# A minibinder against a cyanobacterial glyoxalase

The binder covers an exposed strand of a glyoxalase from Cyanophyceae, together with neighbouring loops and a short helix near the target's C-terminus. All structures and effects on binding described here are a computer model's estimates, and none has been measured.

Target sequence: MAQAKEFYIHGLGCELGRESRLALILNFFGHQVVTHFTPDLPPPQKGIYPRHFGLIFTTLEDWQRILARAKSQGLNFYEPEKLRFPGLITEHRTFFLADPFHNLIEFKFYSHPEAIFGGRELAQVGDR

Starting binder, 63 residues: MILTEAHARRAAALVPPDQLVRVITDGDHLTLIYGYRGRPYLELNQSFDDEAAFDAWVEERRR

This is the structural model for those sequences.
């Protein structure tokens, strides 16, 4: 409970929405995110692929601001900031934080906003 | 397990239609992007071991 508040509220600047004995509900940059408290903390993942969540920022300034805050608050960087796919349509800046519960949180900014949109990445259109 | 279009549609139904940006399935892995213009978009990434794990994930998020 206290570790979640320290990381998300004090560290990242999220607003507290609602709190119970089993869950913390946060305003996570305009999204409702629920952290459930469980006695069985899952082990740390190897790599990011199995599970992570994050934010895709639409302005570089906002992405830079949260990066600077994460550094000044001493948050745990799972991966430092880097530029991926330079020169391509998918070019983006990214970094990963790890919260106290081994969740990986990615913070992205795409150089080309068009890369965020594609419609559904299904093999075919959703309703056939 | 291998996620299908039906799984993608169930995941997409978890968010209001006007917030949905993108759903991507790749084998056992799902990516869901949603939000409103003017705010950062949320991106969820999750792999599932089996159908029961997927069903539980959907049910948890419907609450």
């Amino acid at each position: 409970m206290a570790q979640a508040k320290e990381f998300y509220i004090h560290g990242l600047g999220c607003e507290l929405g609602r709190e119970s004995r089993l869950a913390l509900i946060l305003n996570f940059f305009g999204h409702q995110v629920v952290t459930h408290f469980t006695p069985d903390l899952p082990p740390p993942q190897k790599g990011i692929y199995p599970r992570h969540f994050g934010l895709i920022f639409t302005t570089l300034e906002d992405w830079q601001r949260i990066l600077a805050r994460a550094k000044s608050q001493g948050l745990n960087f799972y991966e430092p900031e880097k530029l991926r796919f330079p020169g391509l349509i998918t070019e983006h800046r990214t970094f990963f934080l790890a919260d106290p519960f081994h969740n990986l949180i990615e913070f992205k900014f795409y150089s080309h906003p068009e890369a965020i949109f594609g419609g559904r990445e299904l093999a075919q259109v959703g309703d056939r | 397990m291998i996620l299908t279009e039906a799984h993608a549609r169930r995941a997409a139904a978890l968010v209001p239609p006007d917030q949905l940006v993108r759903v991507i399935t790749d084998g056992d892995h799902l990516t869901l992007i949603y939000g409103y213009r003017g705010r950062p978009y949320l991106e969820l990434n999750q792999s599932f071991d089996d159908e029961a794990a997927f069903d539980a994930w959907v049910e948890e998020r419907r609450r």

The binder's third strand runs alongside the target's. Binder residues Tyr41, Glu43, Asn45 and Ser47 form backbone hydrogen bonds with target residues Ile56, Gly54, His52 and Pro50, respectively. Each design below applies swaps to the baseline, the best binder so far.

## The paired strand and its neighbours

The first design combines His29Glu and Glu43His. Binder His29 rests against target Tyr49 and hydrogen-bonds to its backbone, while binder Glu43 forms a salt bridge with target Lys108, close to the like charge of target Glu106. The pair is predicted to be tolerated, ranking about level with the baseline, which stays. Glu29 only grazes Tyr49. His43 keeps the backbone pairing and lies against target residues 53 to 56 and Glu106. Broader packing and relief from charge repulsion may offset the lost salt bridge.

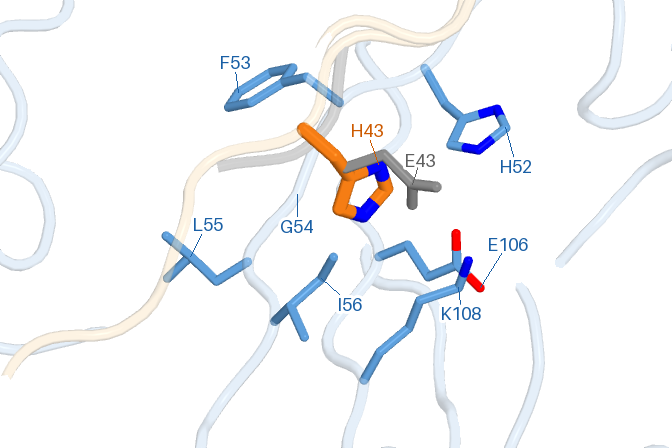
Glu43His near target Gly54, Ile56, Glu106 and Lys108, with the old side chain gray, the new one orange and target residues blue. Throughout, dashed lines are the polar contacts of just the one model drawn; a bond that most other predictions lack is treated as absent in the text.

Next, His29Lys accompanies Asn45Arg. The histidine is the contact with target Tyr49, and the asparagine both packs against and hydrogen-bonds to target His52. This design ranks lower, and the model cannot place it reliably on the target. Long, positive side chains may suit these sites poorly, though either swap could be responsible.

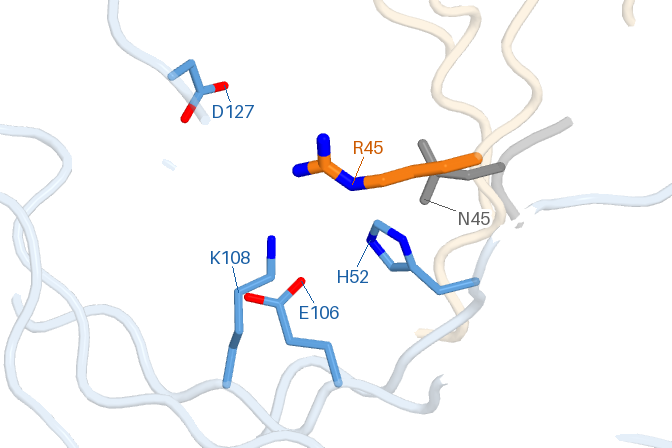
Asn45Arg with target His52, Glu106, Lys108 and Asp127.

Arg39Asn and Leu42Val alter the start of the strand and the loop before it. Binder Arg39 hydrogen-bonds to the backbone of target Gly30, and binder Leu42 nestles against target Phe28 and His31. The design underperforms in silico, with no dependable docking arrangement. Both replacements are shorter and may fail to reach their partners.

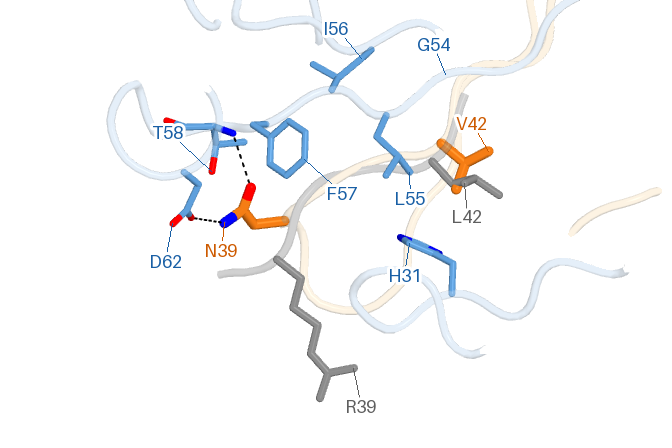
Arg39Asn and Leu42Val near target His31, Leu55, Ile56 and Phe57.

Tyr41Trp and Leu42Thr change adjacent residues. The tyrosine lies against target Thr58, Ile116 and Phe117, while the leucine meets target Phe28 and His31. The result scores below the baseline, and its position on the target is uncertain. Tryptophan may crowd the tyrosine's site, or threonine may supply too little hydrophobic surface.

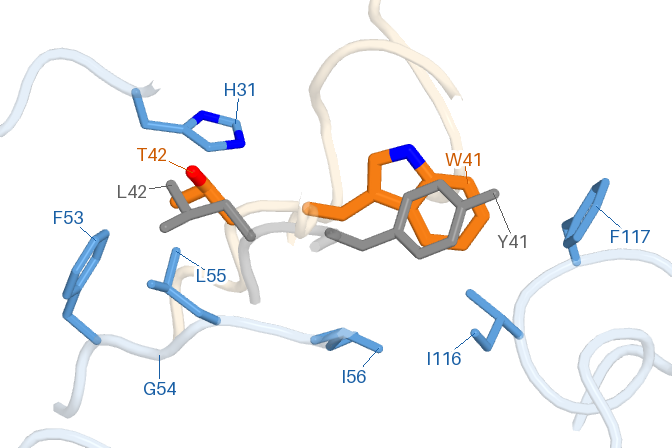
Tyr41Trp and Leu42Thr with target His31, Ile56, Ile116 and Phe117.

## The flanks of the sheet

Arg22Gly is paired with His29Arg. Binder Arg22, in the first strand, brushes target Ala115, Ile116, Gly118 and Gly119, and binder His29 contacts target Tyr49. This design ranks far lower and yields no trustworthy complex. Glycine generally destabilizes strands, so the binder's own fold may suffer, although the arginine at 29 could also contribute.

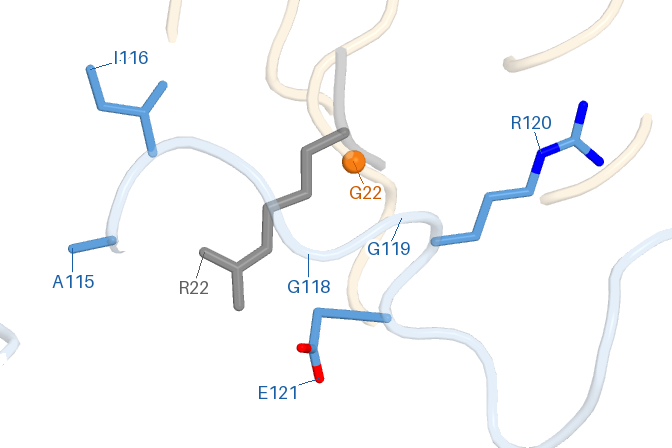
Arg22Gly, overlaid on the earlier design's pose, near target Ala115, Ile116, Gly118 and Gly119.

In the design carrying Arg9Thr and Val21Ile, the original arginine has no lasting target contact, and the valine sits against target Ile116 and Phe117. Binding is predicted to be weaker, and the model settles on no clear placement. Isoleucine might overfill the site, or threonine, a poor helix former, might unsettle the binder's first helix.

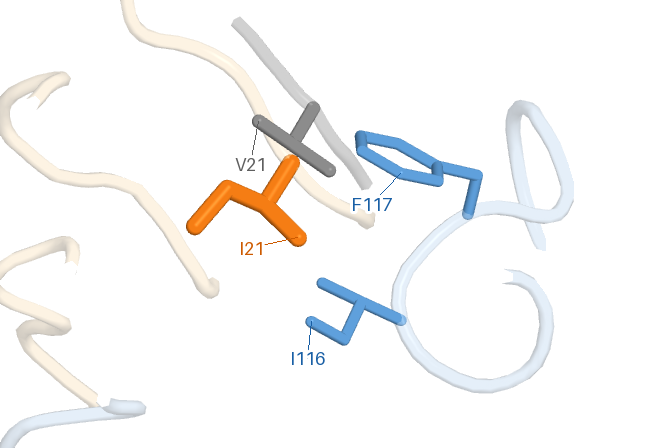
Val21Ile, overlaid on the earlier design's pose, beside target Ile116 and Phe117.

His29Asp and Tyr34Phe both fall in the second strand, where the histidine touches target Tyr49 and the tyrosine touches target His31. The combination is predicted to be damaging, and the binding geometry is left unresolved. Since glutamate was tolerated at 29, negative charge alone is an unlikely cause. Aspartate's shorter reach or the missing tyrosine hydroxyl may matter.

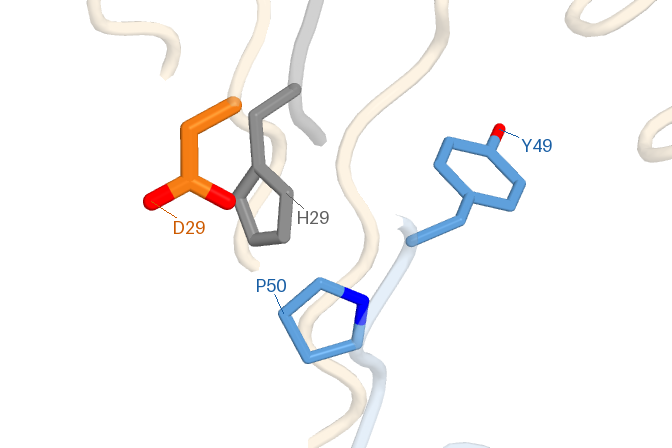
His29Asp beside target Tyr49 and Pro50.

Leu20Gln comes with Gln46Asn. Binder Leu20 has no consistent partner on the target, whereas binder Gln46 leans on target Arg51. This design outperforms the baseline in silico and replaces it. Gln20 now meets target Phe117, and Asn46 only skims target Pro50 and Arg51. Elsewhere, binder Arg22 gains a hydrogen bond to the backbone of target Ile116, and binder Ile33 reaches Phe117. Binder Val21 loosens from Phe117, as does binder Pro40 from target Leu55. The gain may reflect a better fit around the target's short helix, but neither swap can be credited alone.

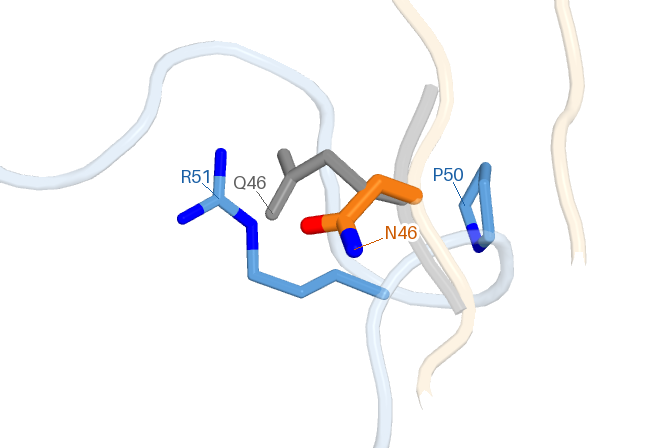
Gln46Asn beside target Pro50 and Arg51.

## The helices and the hydrophobic contacts

Glu60His and Arg63Val change the binder's C-terminal end, where the glutamate lightly touches target His36 and the arginine has no steady contact. The ranking is essentially unchanged, so neither swap is kept. His60 packs against and hydrogen-bonds to target His36, Val63 finds no partner, and the binder's first helix picks up target Val125. These peripheral contacts apparently add little.

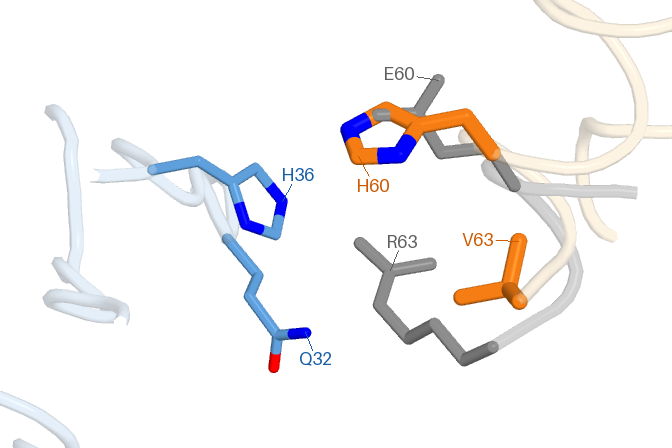
Glu60His and Arg63Val near target Gln32 and His36.

Ala12Ser and Leu42Glu replace a helix residue lacking steady target contact and the leucine against target Phe28 and His31. The design scores below the baseline. Ser12 gains hydrogen bonds to target Gly126 and Arg128, while Glu42 retains packing with His31 but loses Phe28. Putting a charge in place of a hydrophobic contact plausibly costs more than the new bonds return.

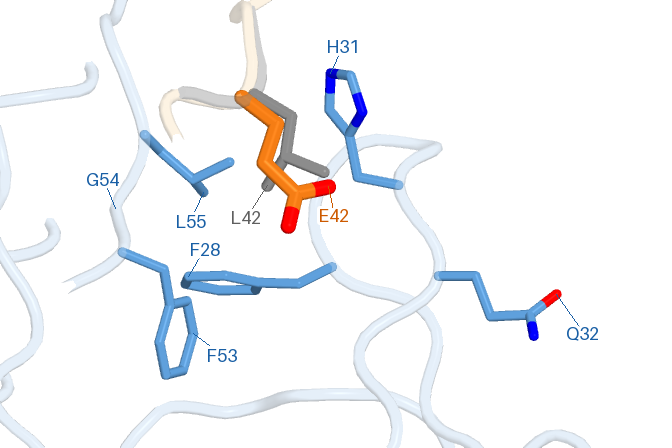
Leu42Glu with target Phe28, His31, Phe53 and Leu55.

Another design combines Gly35Ala, Tyr41Phe, Leu42Ser and Arg63Val. The glycine grazes target His31, the tyrosine and leucine cover the patches around target Phe117 and Phe28, and the arginine has no regular partner. Predicted binding is much weaker, with no reliable bound structure. Val63 was tolerated earlier, which points toward the other swaps. Serine at 42 is a reasonable suspect because it again removes hydrophobic bulk, but it is not tested alone.

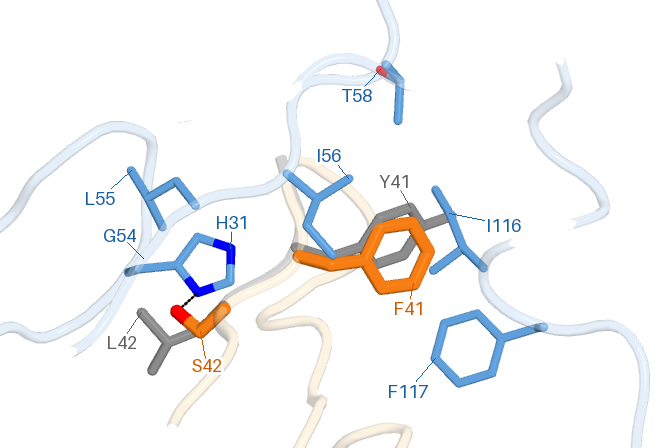
Tyr41Phe and Leu42Ser near target His31, Ile56, Thr58, Ile116 and Phe117.

## The outer strand and the target's tail

Ile24Arg and Glu51Gln replace an isoleucine that just reaches target Leu122 and a helix glutamate with no stable target contact. The pair is predicted to be advantageous and becomes the baseline. Neither new residue holds a contact with the target, so the contacts do not explain the gain. Both swaps make the binder's net charge more positive, which might play a part.

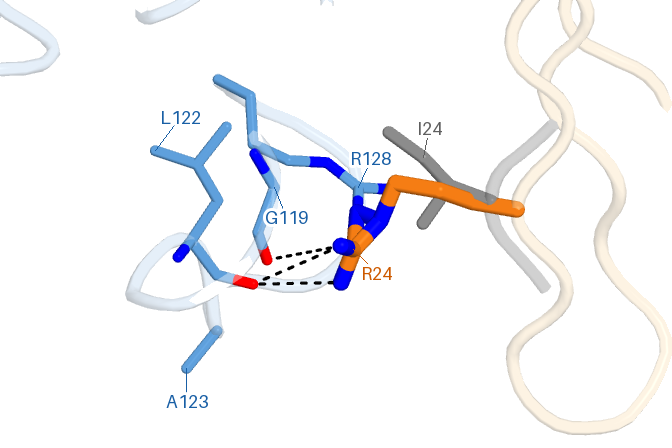
Ile24Arg near target Gly119, Leu122, Ala123 and Arg128.

Gln20Leu, which restores the starting residue, joins Val21Thr, Thr25Leu and Arg63Gln. Beforehand, binder Gln20 rests on target Phe117, Val21 grazes the same ring, Thr25 has no steady partner, and Arg63 brushes target Gln32. The design ranks higher, and all four swaps are carried forward. Leu20 keeps the Phe117 contact, Thr21 lightly touches target Phe117, Gly126 and Arg128, and Leu25 and Gln63 make no lasting contact. Leucine may be the better match for an aromatic ring, although its share of the gain is unknown.

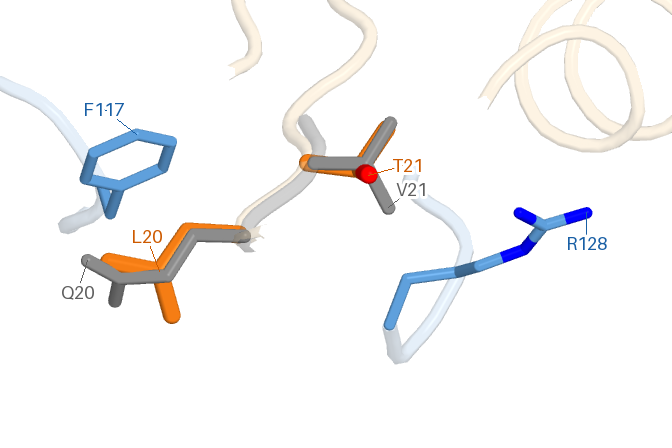
Val21Thr and Gln20Leu with target Phe117 and Arg128.

Ala12Trp is combined with Glu43Thr. In the current baseline, the backbone of binder Ala12 hydrogen-bonds to target Arg128, and binder Glu43 still pairs with target Lys108. This design falls far below the baseline in rank. The binder shifts, Trp12 loses Arg128, and Thr43 keeps target Gly54 and Ile56 but lacks the salt bridge. Binder Arg22 also loses hydrogen bonds to target Ala115 and Ile116, as does binder His29 to target Tyr49. Because His43 was tolerated without the salt bridge, tryptophan's bulk or threonine's short reach is a likelier cause than charge alone.

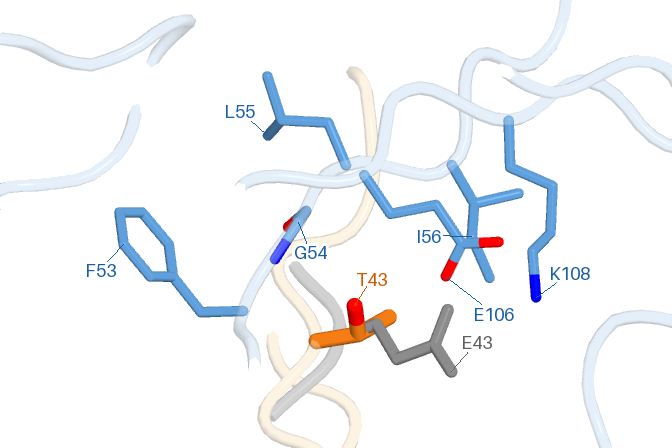
Glu43Thr with target Gly54, Ile56, Glu106 and Lys108.

Ala12Gly and Gly38Ser change the alanine bonded to target Arg128 and a loop glycine that skims target Thr58. The design is predicted to bind more weakly. Neither new residue maintains a target contact, although binder Asp26 gains a salt bridge with Arg128 and binder Pro40 regains target Leu55. Glycine may loosen the helix, while serine may restrict a loop that needs flexibility.

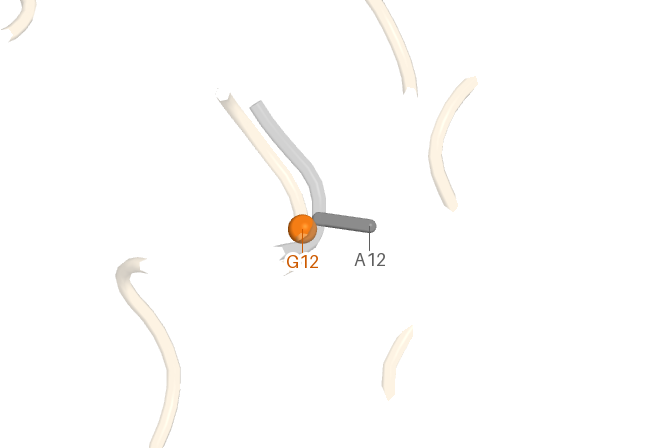
Ala12Gly, with no target residue close enough to be drawn.

## The centre of the paired strand

Tyr41Asp and Glu43Asn replace the ring lying against target Ile56, Thr58, Ile116 and Phe117 and the acid paired with target Lys108. The design underperforms by a wide margin in silico, and the model finds no convincing way to dock it. Aspartate brings charge to a largely hydrophobic patch, and both new residues are poor strand formers, so packing and backbone pairing may fail together.

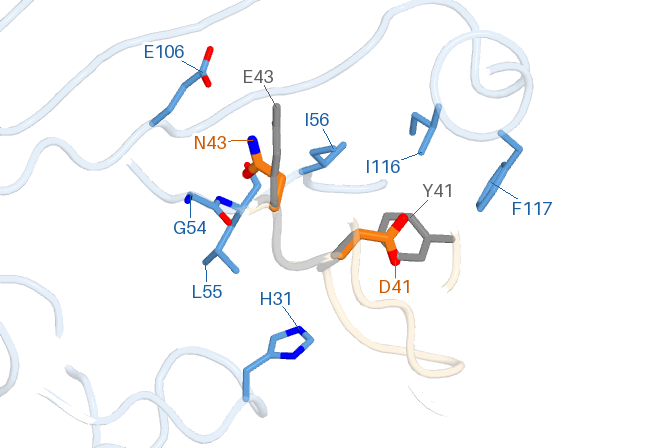
Tyr41Asp and Glu43Asn near target Gly54, Ile56, Glu106, Ile116 and Phe117.

## What the target asks of a binder

The best design carries Val21Thr, Ile24Arg, Thr25Leu, Gln46Asn, Glu51Gln and Arg63Gln. It ranks far above the starting binder, and its interface is predicted with confidence.

Final binder: MILTEAHARRAAALVPPDQLTRVRLDGDHLTLIYGYRGRPYLELNNSFDDQAAFDAWVEERRQ

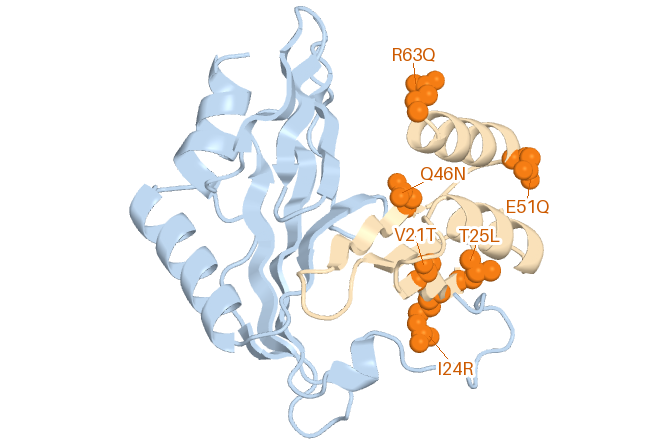
The final complex, with the target pale blue, the binder pale orange and side chains that differ from the start as orange spheres.

The predictions favor a binder that preserves backbone pairing with the target through positions 41, 43, 45 and 47. They favor tyrosine at 41, against target Ile56, Ile116 and Phe117, and hydrophobic leucine at 42, against target Phe28 and His31. Every design altering either ranks lower, though always with other swaps present. Position 43 appears to accept glutamate or histidine, and asparagine at 45 supplies a polar contact with target His52.

Around this core, the best model sets binder Leu20, Arg22 and Ile33 against target Phe117, with Arg22 also bonding to the nearby target backbone. Alanine is favored at binder position 12, near target Arg128, and histidine or glutamate at 29, near target Tyr49.

The predictions argue against smaller or charged replacements at 41 and 42, short polar residues at 43, lysine or arginine at 29, and new glycines in the first helix or strand. Extra hydrogen bonds at the rim do not by themselves raise the ranking, and the improved designs all leave the central strand residues intact.